# Tuning a minibinder against a Flavobacteriaceae type 11 methyltransferase

Target, a type 11 methyltransferase or possibly one domain of it: MVEVFKTNVSTVRQVERMIKILQLYFSDCHINFDLEDCDRILRMEGNRENFDLTSNVLLQEGYLCEKL

Starting minibinder, 93 residues: MSELQRRVIELVERLSDEQKREVARIALKMAGARNPNFQLRKYRSLSEPSKEELLRAVEEYGGYVPVYDSEGNEKLQIQLKDILRVAERELAR

The predicted pose of the binder on its target:
Amino acid sequence: MVEVFKTNVSTVRQVERMIKILQLYFSDCHINFDLEDCDRILRMEGNRENFDLTSNVLLQEGYLCEKL
Amino acid sequence: MSELQRRVIELVERLSDEQKREVARIALKMAGARNPNFQLRKYRSLSEPSKEELLRAVEEYGGYVPVYDSEGNEKLQIQLKDILRVAERELAR
């Protein structure tokens, strides 16, 4: 399944750090950001029933995360 | 017509024009490449489908809505299952 999230992650360095952290929770999933999107999109793709934990992971790191 | 097609058409027809544009916008983001550096700039000739294009493509293609570049090449496929999920959320808002 695929899910997209609106975030306030804004820099490549922040993206690199967040991907490393998210990979700990979602090791078999593809994780990418689109910082040129006005919503700073986080895209999660993998064999999961859902990606709802994603918002908690970003919040722990101080970022907003809203499932679109 | 498949059950998935029928469900998508039913839900999309209940959306306002603004909601249809939002569904298309979100579903296009879901169709994006897995590349961490994916940017709509690579596909800047691509446009979000209009409500009419969405409905027509759902009826004609049966599984996805194709999105083409300016040269006529199919670059992305918006999945009907993703349209369904996003339409359901939009109607619930």

The site lies mostly on the target's strands. It offers hydrophobic side chains (Val2, Val4, Ile41 and Leu68), an acidic stretch (Asp34, Glu36, Asp37 and Asp39), and further charges at Glu3, Arg43 and Lys67. The binder meets it with helix 2, the following loop and the C-terminal helix 4.

All structures and effects here come from computational prediction, and none is measured. Each mutant is built from and compared with the incumbent, the best design so far. Swaps always refer to the binder.

## Helix 2 and the loop that follows

The first mutant combines I26T and M30F, and the predicted effect on binding is strongly unfavorable. In the incumbent's helix 2, Ile26 rests against target Leu68, while Met30 covers target Val2 and Val4 and makes a backbone hydrogen bond to target Arg43. The mutant cannot be placed reliably. Threonine may offer too little hydrophobic surface, or the rigid ring may fit poorly where methionine can flex.

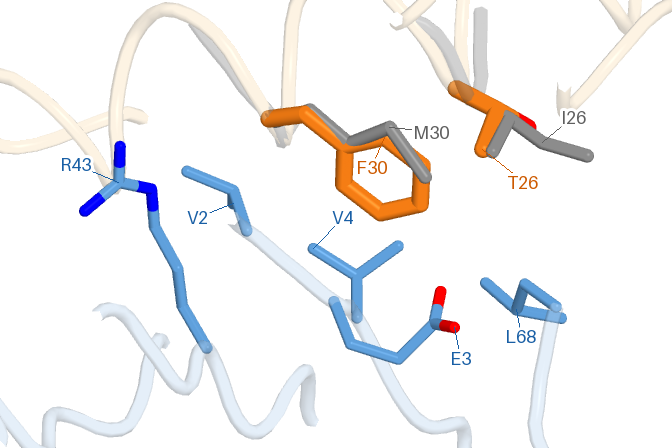
I26T and M30F near target Val2, Val4, Arg43 and Leu68, with old side chains gray, new ones orange and target residues blue. Here and below, any dashes link polar atoms that lie close in one sampled model; the text counts only contacts that most of the models share.

Next come M30K and Q39P, which the model estimates diminish binding. No dependable pose emerges. Lysine is about as long as methionine, but would bring a charge to target Val2 and Val4, which is probably costly. Binder Gln39 has no lasting target contact, although proline there could distort the loop.

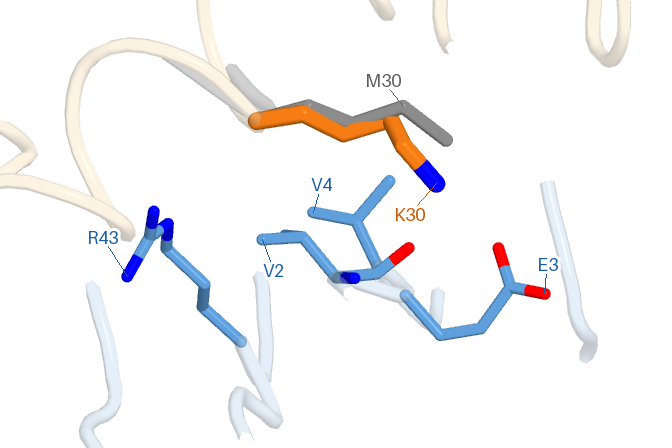
M30K beside target Val2, Glu3, Val4 and Arg43.

With N35L and R93F, predicted affinity falls sharply. Binder loop residue Asn35 only grazes target Asn32, and the binder's terminal Arg93 hydrogen bonds to the backbone of target Leu68. A phenylalanine side chain cannot make such a bond, but with the mutant's placement uncertain, these light contacts do not readily explain so large a drop.

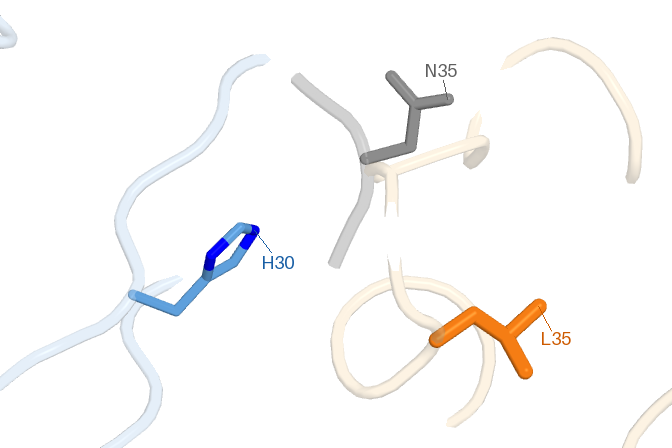
N35L with target His30.

For G32E with A33Y, the computed call is strongly unfavorable, and no clear binding mode is found. In the incumbent's loop, Gly32 makes a backbone hydrogen bond to target Arg43, and Ala33 brushes target Asn32 and Arg43. Glutamate near arginine looks attractive on paper, but a backbone approaching this closely may leave no room for large side chains.

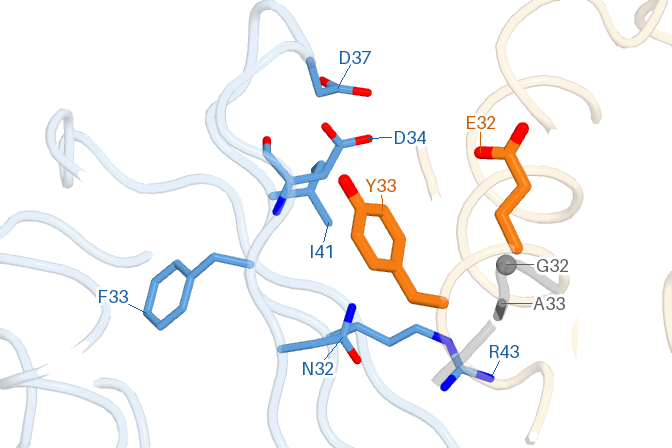
G32E and A33Y among target Asn32, Phe33, Asp34 and Arg43.

K29L and Q77R together are estimated to boost binding. On the binder's helix 2, Lys29 forms a salt bridge with target Asp37 and leans on target Ile41. Leu29 gives up the bridge, keeps Ile41, and adds contact with target Val4 and a backbone hydrogen bond to target Arg43. Binder position 77, on strand 2, has no steady contact either way, so fuller coverage of the hydrophobic patch is a plausible cause, though neither swap is tested alone. Both carry forward.

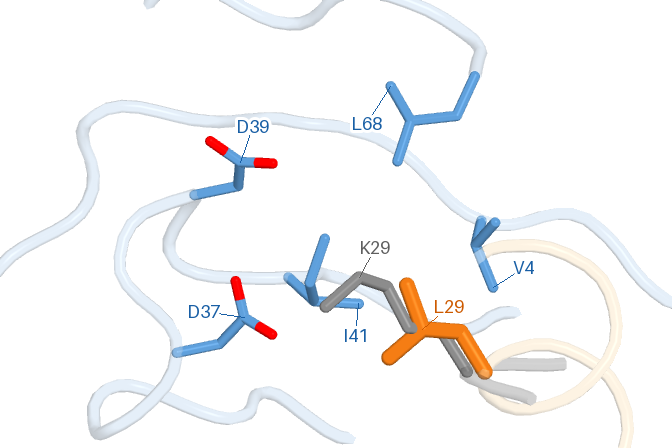
K29L facing target Val4, Asp37 and Ile41.

## Helix 4 and the target's first strand

Predicted affinity for the R85K and R89S mutant goes far down. Binder Arg85 lies against target Met1, hydrogen bonds to the Val2 backbone and pairs with Glu3. Binder Arg89 shares that glutamate and touches target Lys67 despite their like charges. Lys85 only skims its partners, and Ser89 makes no stable contact. Charge alone seems insufficient at 85, perhaps because lysine lacks arginine's reach and broad hydrogen bonding head, though the loss of Arg89 confounds the comparison.

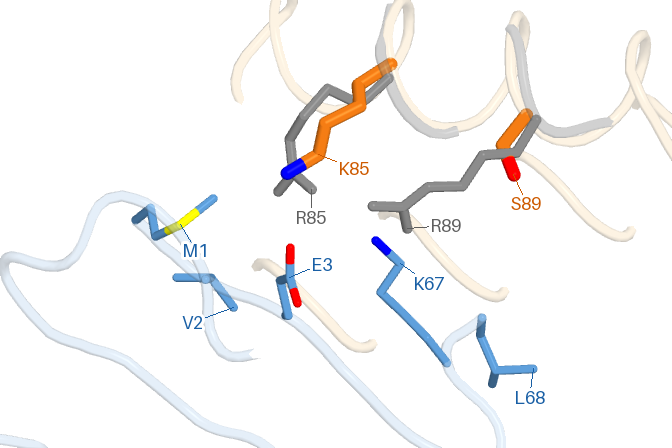
R85K and R89S opposite target Met1, Val2, Glu3 and Lys67.

## Along the acidic stretch

The call on A24V plus P36G is favorable for predicted binding. Position 24 in helix 2 has no steady target contact before or after, and binder Gly36 loses proline's faint touch on target Asp37. The gains appear nearby, where binder Arg34 now hydrogen bonds to the backbone of target Phe33, and binder Asn35 to target Glu36. Removing proline's constraint plausibly lets the loop settle differently, though the valine may also contribute. Both swaps join the incumbent.

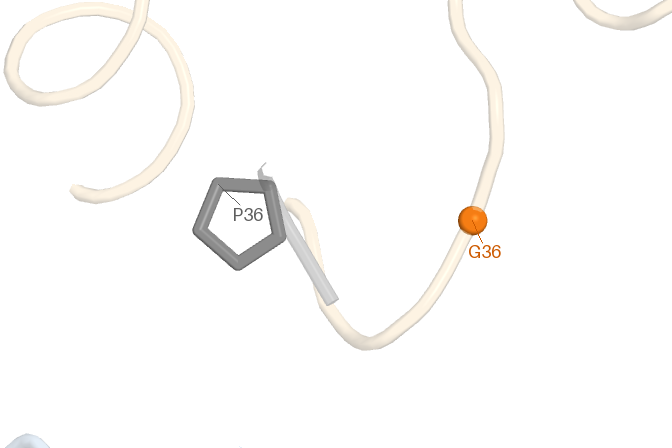
P36G, with no target residue close enough to be drawn.

The model estimates that L29Y with E53D weakens binding. Binder Tyr29 keeps the links to target Ile41 and Arg43, and both touches and hydrogen bonds to target Asp34 and Asp37. However, leucine's contact with target Val4 disappears, and binder Arg34 lets go of target Phe33 and Asp34. The new polar bonds, which compete with water, may not repay those losses. Position 53 in helix 3 stays out of contact.

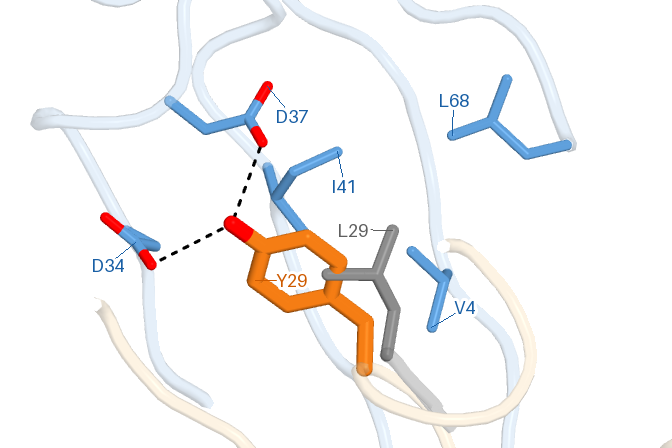
L29Y among target Val4, Asp34, Asp37 and Ile41.

With R25T and R34F, expected affinity drops steeply. The incumbent's Arg25, on helix 2, forms a salt bridge with target Asp39, while its Arg34 engages target Phe33 and Asp34. The mutant has no trustworthy pose. Both swaps remove positive charge facing an acidic surface, a reasonable explanation that does not say which matters more.

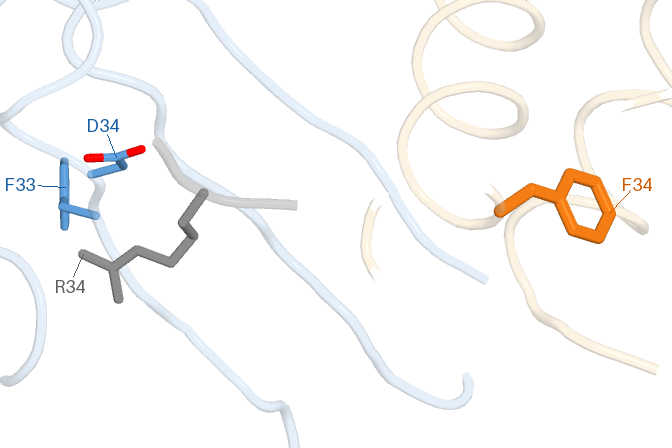
R34F next to target Phe33 and Asp34.

## Across both contact helices and the loop

N35E paired with R85E draws a strongly unfavorable prediction, with no settled binding mode. Binder Asn35 hydrogen bonds to target Glu36, and binder Arg85 pairs with target Glu3. Each swap would therefore put a carboxylate opposite another, and repulsion is a likely contributor.

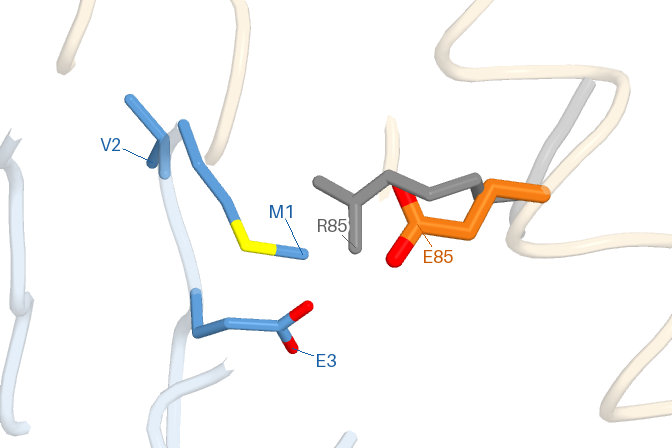
R85E by target Met1, Val2 and Glu3.

L29P and R89Y are estimated to cut binding severely, leaving the complex poorly defined. Proline lacks the amide hydrogen a helix needs, so it may bend helix 2 just where Leu29 meets target Val4, Ile41 and Arg43. On helix 4, tyrosine cannot replace Arg89's salt bridge to target Glu3.

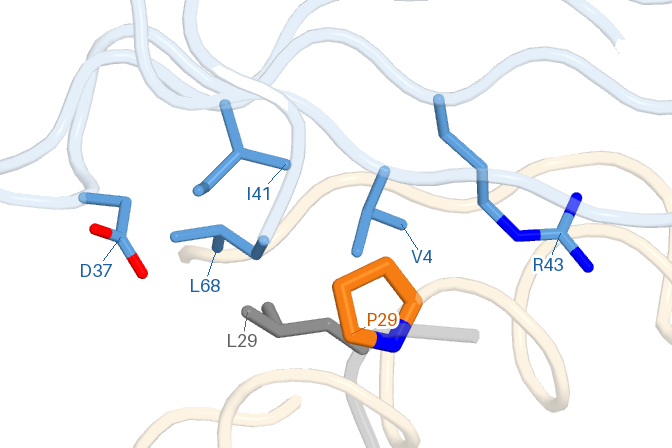
L29P near target Val4, Ile41 and Arg43.

Predicted affinity for G32A with A87I goes far down, and the pose becomes uncertain. Binder Gly32 by now only brushes target Arg43, and Ala87 in helix 4 has no persistent target contact, so contacts explain little. Glycine may allow a backbone turn that even alanine resists, or the bulkier isoleucine may disturb the binder's own packing.

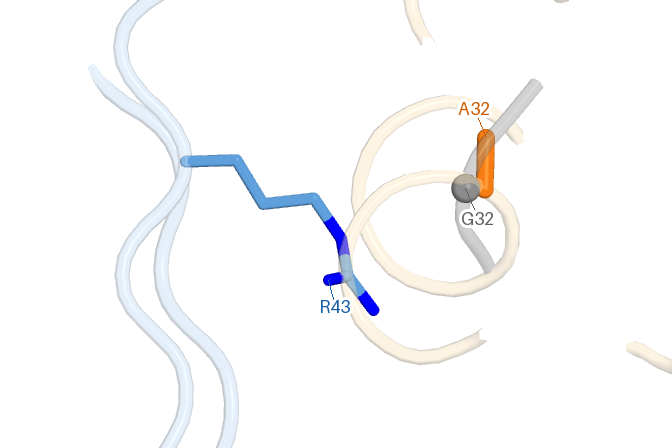
G32A beside target Arg43.

For R25Q and R85L, the computed verdict is heavily unfavorable, and the model cannot say where the mutant sits. Glutamine can still hydrogen bond, but lacks the charge with which binder Arg25 holds target Asp39. Leucine might cover target Met1 as binder Arg85 does, yet its side chain offers nothing to the Val2 backbone or Glu3. Losing a salt bridge on each helix probably accounts for much of the drop.

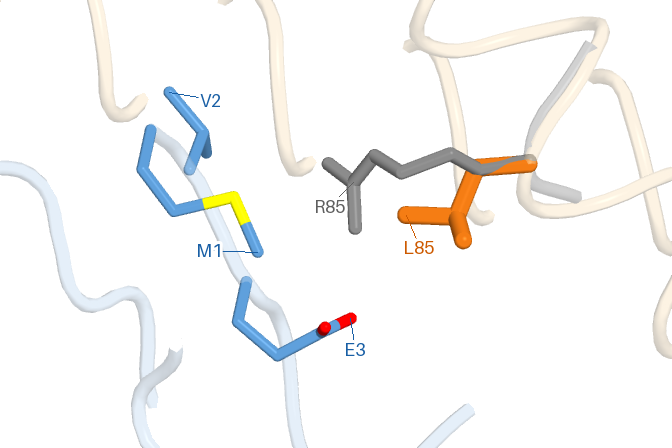
R85L by target Met1, Val2 and Glu3.

The model estimates that R85N with R89K greatly diminishes binding, and it finds no reliable pose. Asparagine is neutral and probably too short to span target Met1, Val2 and Glu3 as binder Arg85 does. Lysine preserves the charge that binder position 89 offers Glu3, but that does not rescue the pair.

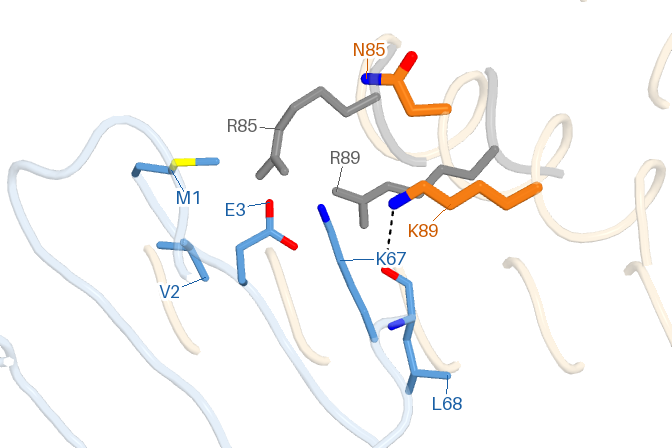
R85N and R89K across from target Met1, Val2, Glu3 and Lys67.

Expected affinity for the R25F and N35S mutant falls a long way, and its placement is unresolved. Phenylalanine would set a nonpolar ring where binder Arg25 pairs with target Asp39, possibly shielding the carboxylate from water without giving it a partner. Serine is shorter than binder Asn35 and may miss target Glu36, though the pair does not reveal whether that bond matters.

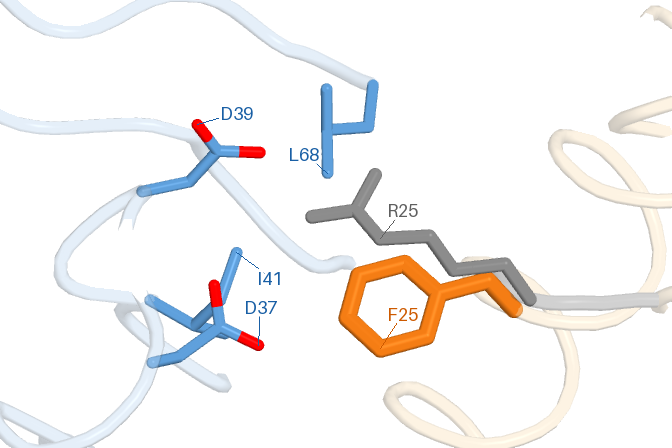
R25F near target Asp37, Asp39, Ile41 and Leu68.

G32H with R85M gets a strongly unfavorable call for predicted binding, and no convincing complex forms in the model. Methionine has much of binder Arg85's length but none of its charge, so it cannot form the salt bridge to target Glu3. Histidine adds bulk where binder Gly32 skims target Arg43, and may strain the loop as glutamate and alanine could.

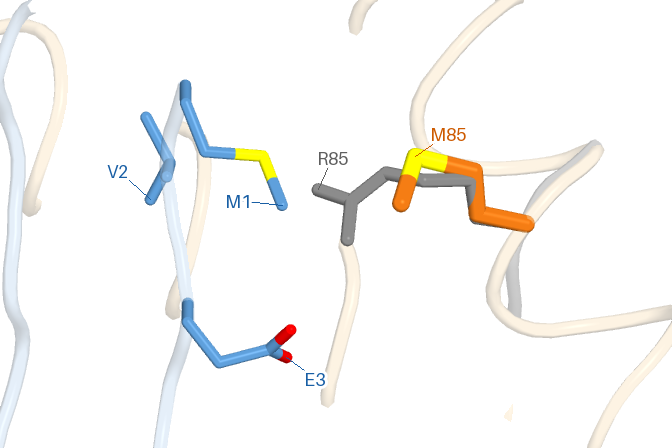
R85M alongside target Met1, Val2 and Glu3.

N35G and R44S are estimated to strengthen binding. Binder Asn35 touches and hydrogen bonds to target Glu36, whereas Gly35 keeps no regular contact, and binder loop position 44 has none before or after. These contacts do not explain the gain. Adjacent glycines at 35 and 36 may let the loop relax, a freedom that leucine, glutamate and serine at 35 would not give, but Ser44 could matter too. Both swaps carry forward.

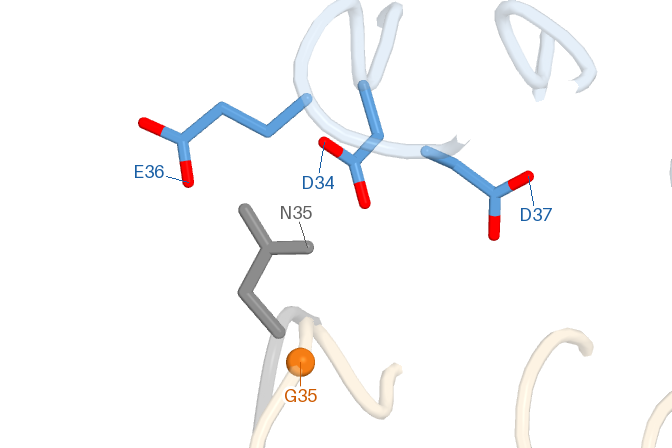
N35G with target Asp34, Glu36 and Asp37.

With R25H and I26Y, predicted affinity drops sharply. In the incumbent, Arg25 now bridges both target Asp37 and Asp39, and Ile26 still rests on target Leu68. The mutant's position is too uncertain to read. Histidine is shorter than arginine and mostly uncharged at neutral pH, so it is unlikely to hold both aspartates, while tyrosine may be too large for isoleucine's place.

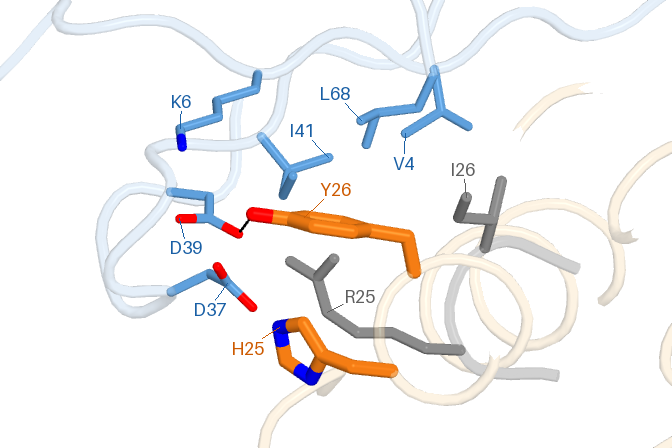
R25H and I26Y facing target Val4, Asp37, Asp39 and Leu68.

## The interface as a whole

The best design overall carries A24V, K29L, N35G, P36G, R44S and Q77R. It is predicted to bind far better than the starting minibinder, and its interface is modelled with confidence.

Final sequence: MSELQRRVIELVERLSDEQKREVVRIALLMAGARGGNFQLRKYSSLSEPSKEELLRAVEEYGGYVPVYDSEGNEKLRIQLKDILRVAERELAR

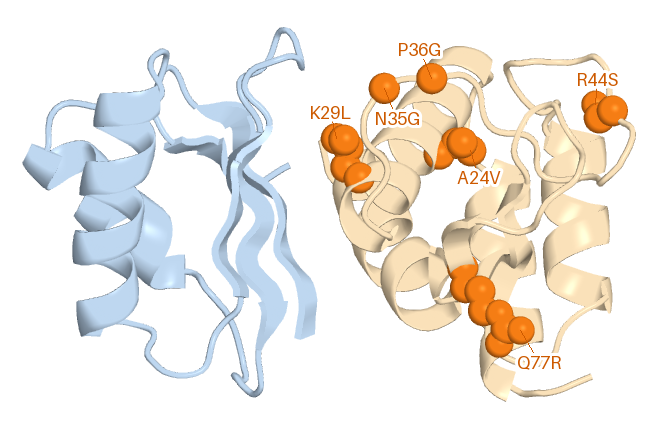
The whole final complex, with the target pale blue, the binder pale orange and side chains that differ from the start as orange spheres.

The predictions favor a hydrophobic center flanked by arginines. On the binder's helix 2, Ile26 covers target Leu68, Leu29 covers target Val4 and Ile41, and Met30 covers target Val2 and Val4, while the backbone at 29 and 30 hydrogen bonds to target Arg43. Medium-sized nonpolar side chains suit these positions. Mutants that bring in a ring, a charge, threonine or proline there all fare worse in the model.

On one flank, binder Arg25 pairs with target Asp37 and Asp39. On the other, binder Arg85 and Arg89 share target Glu3 and hydrogen bond to the target backbone at Val2 and Leu68, respectively. Every mutant replacing one of these three is predicted to be far worse, including those that use lysine. In the binder's loop, the favored arrangement keeps Arg34 against target Asp34, with glycine at 32, 35 and 36.

Because the swaps all come in pairs, each single-position preference is an inference. Taken together, the predictions favor keeping those arginines, covering the hydrophobic patch without aromatic bulk, and avoiding both large side chains at the loop's glycines and acidic ones opposite the target's carboxylates.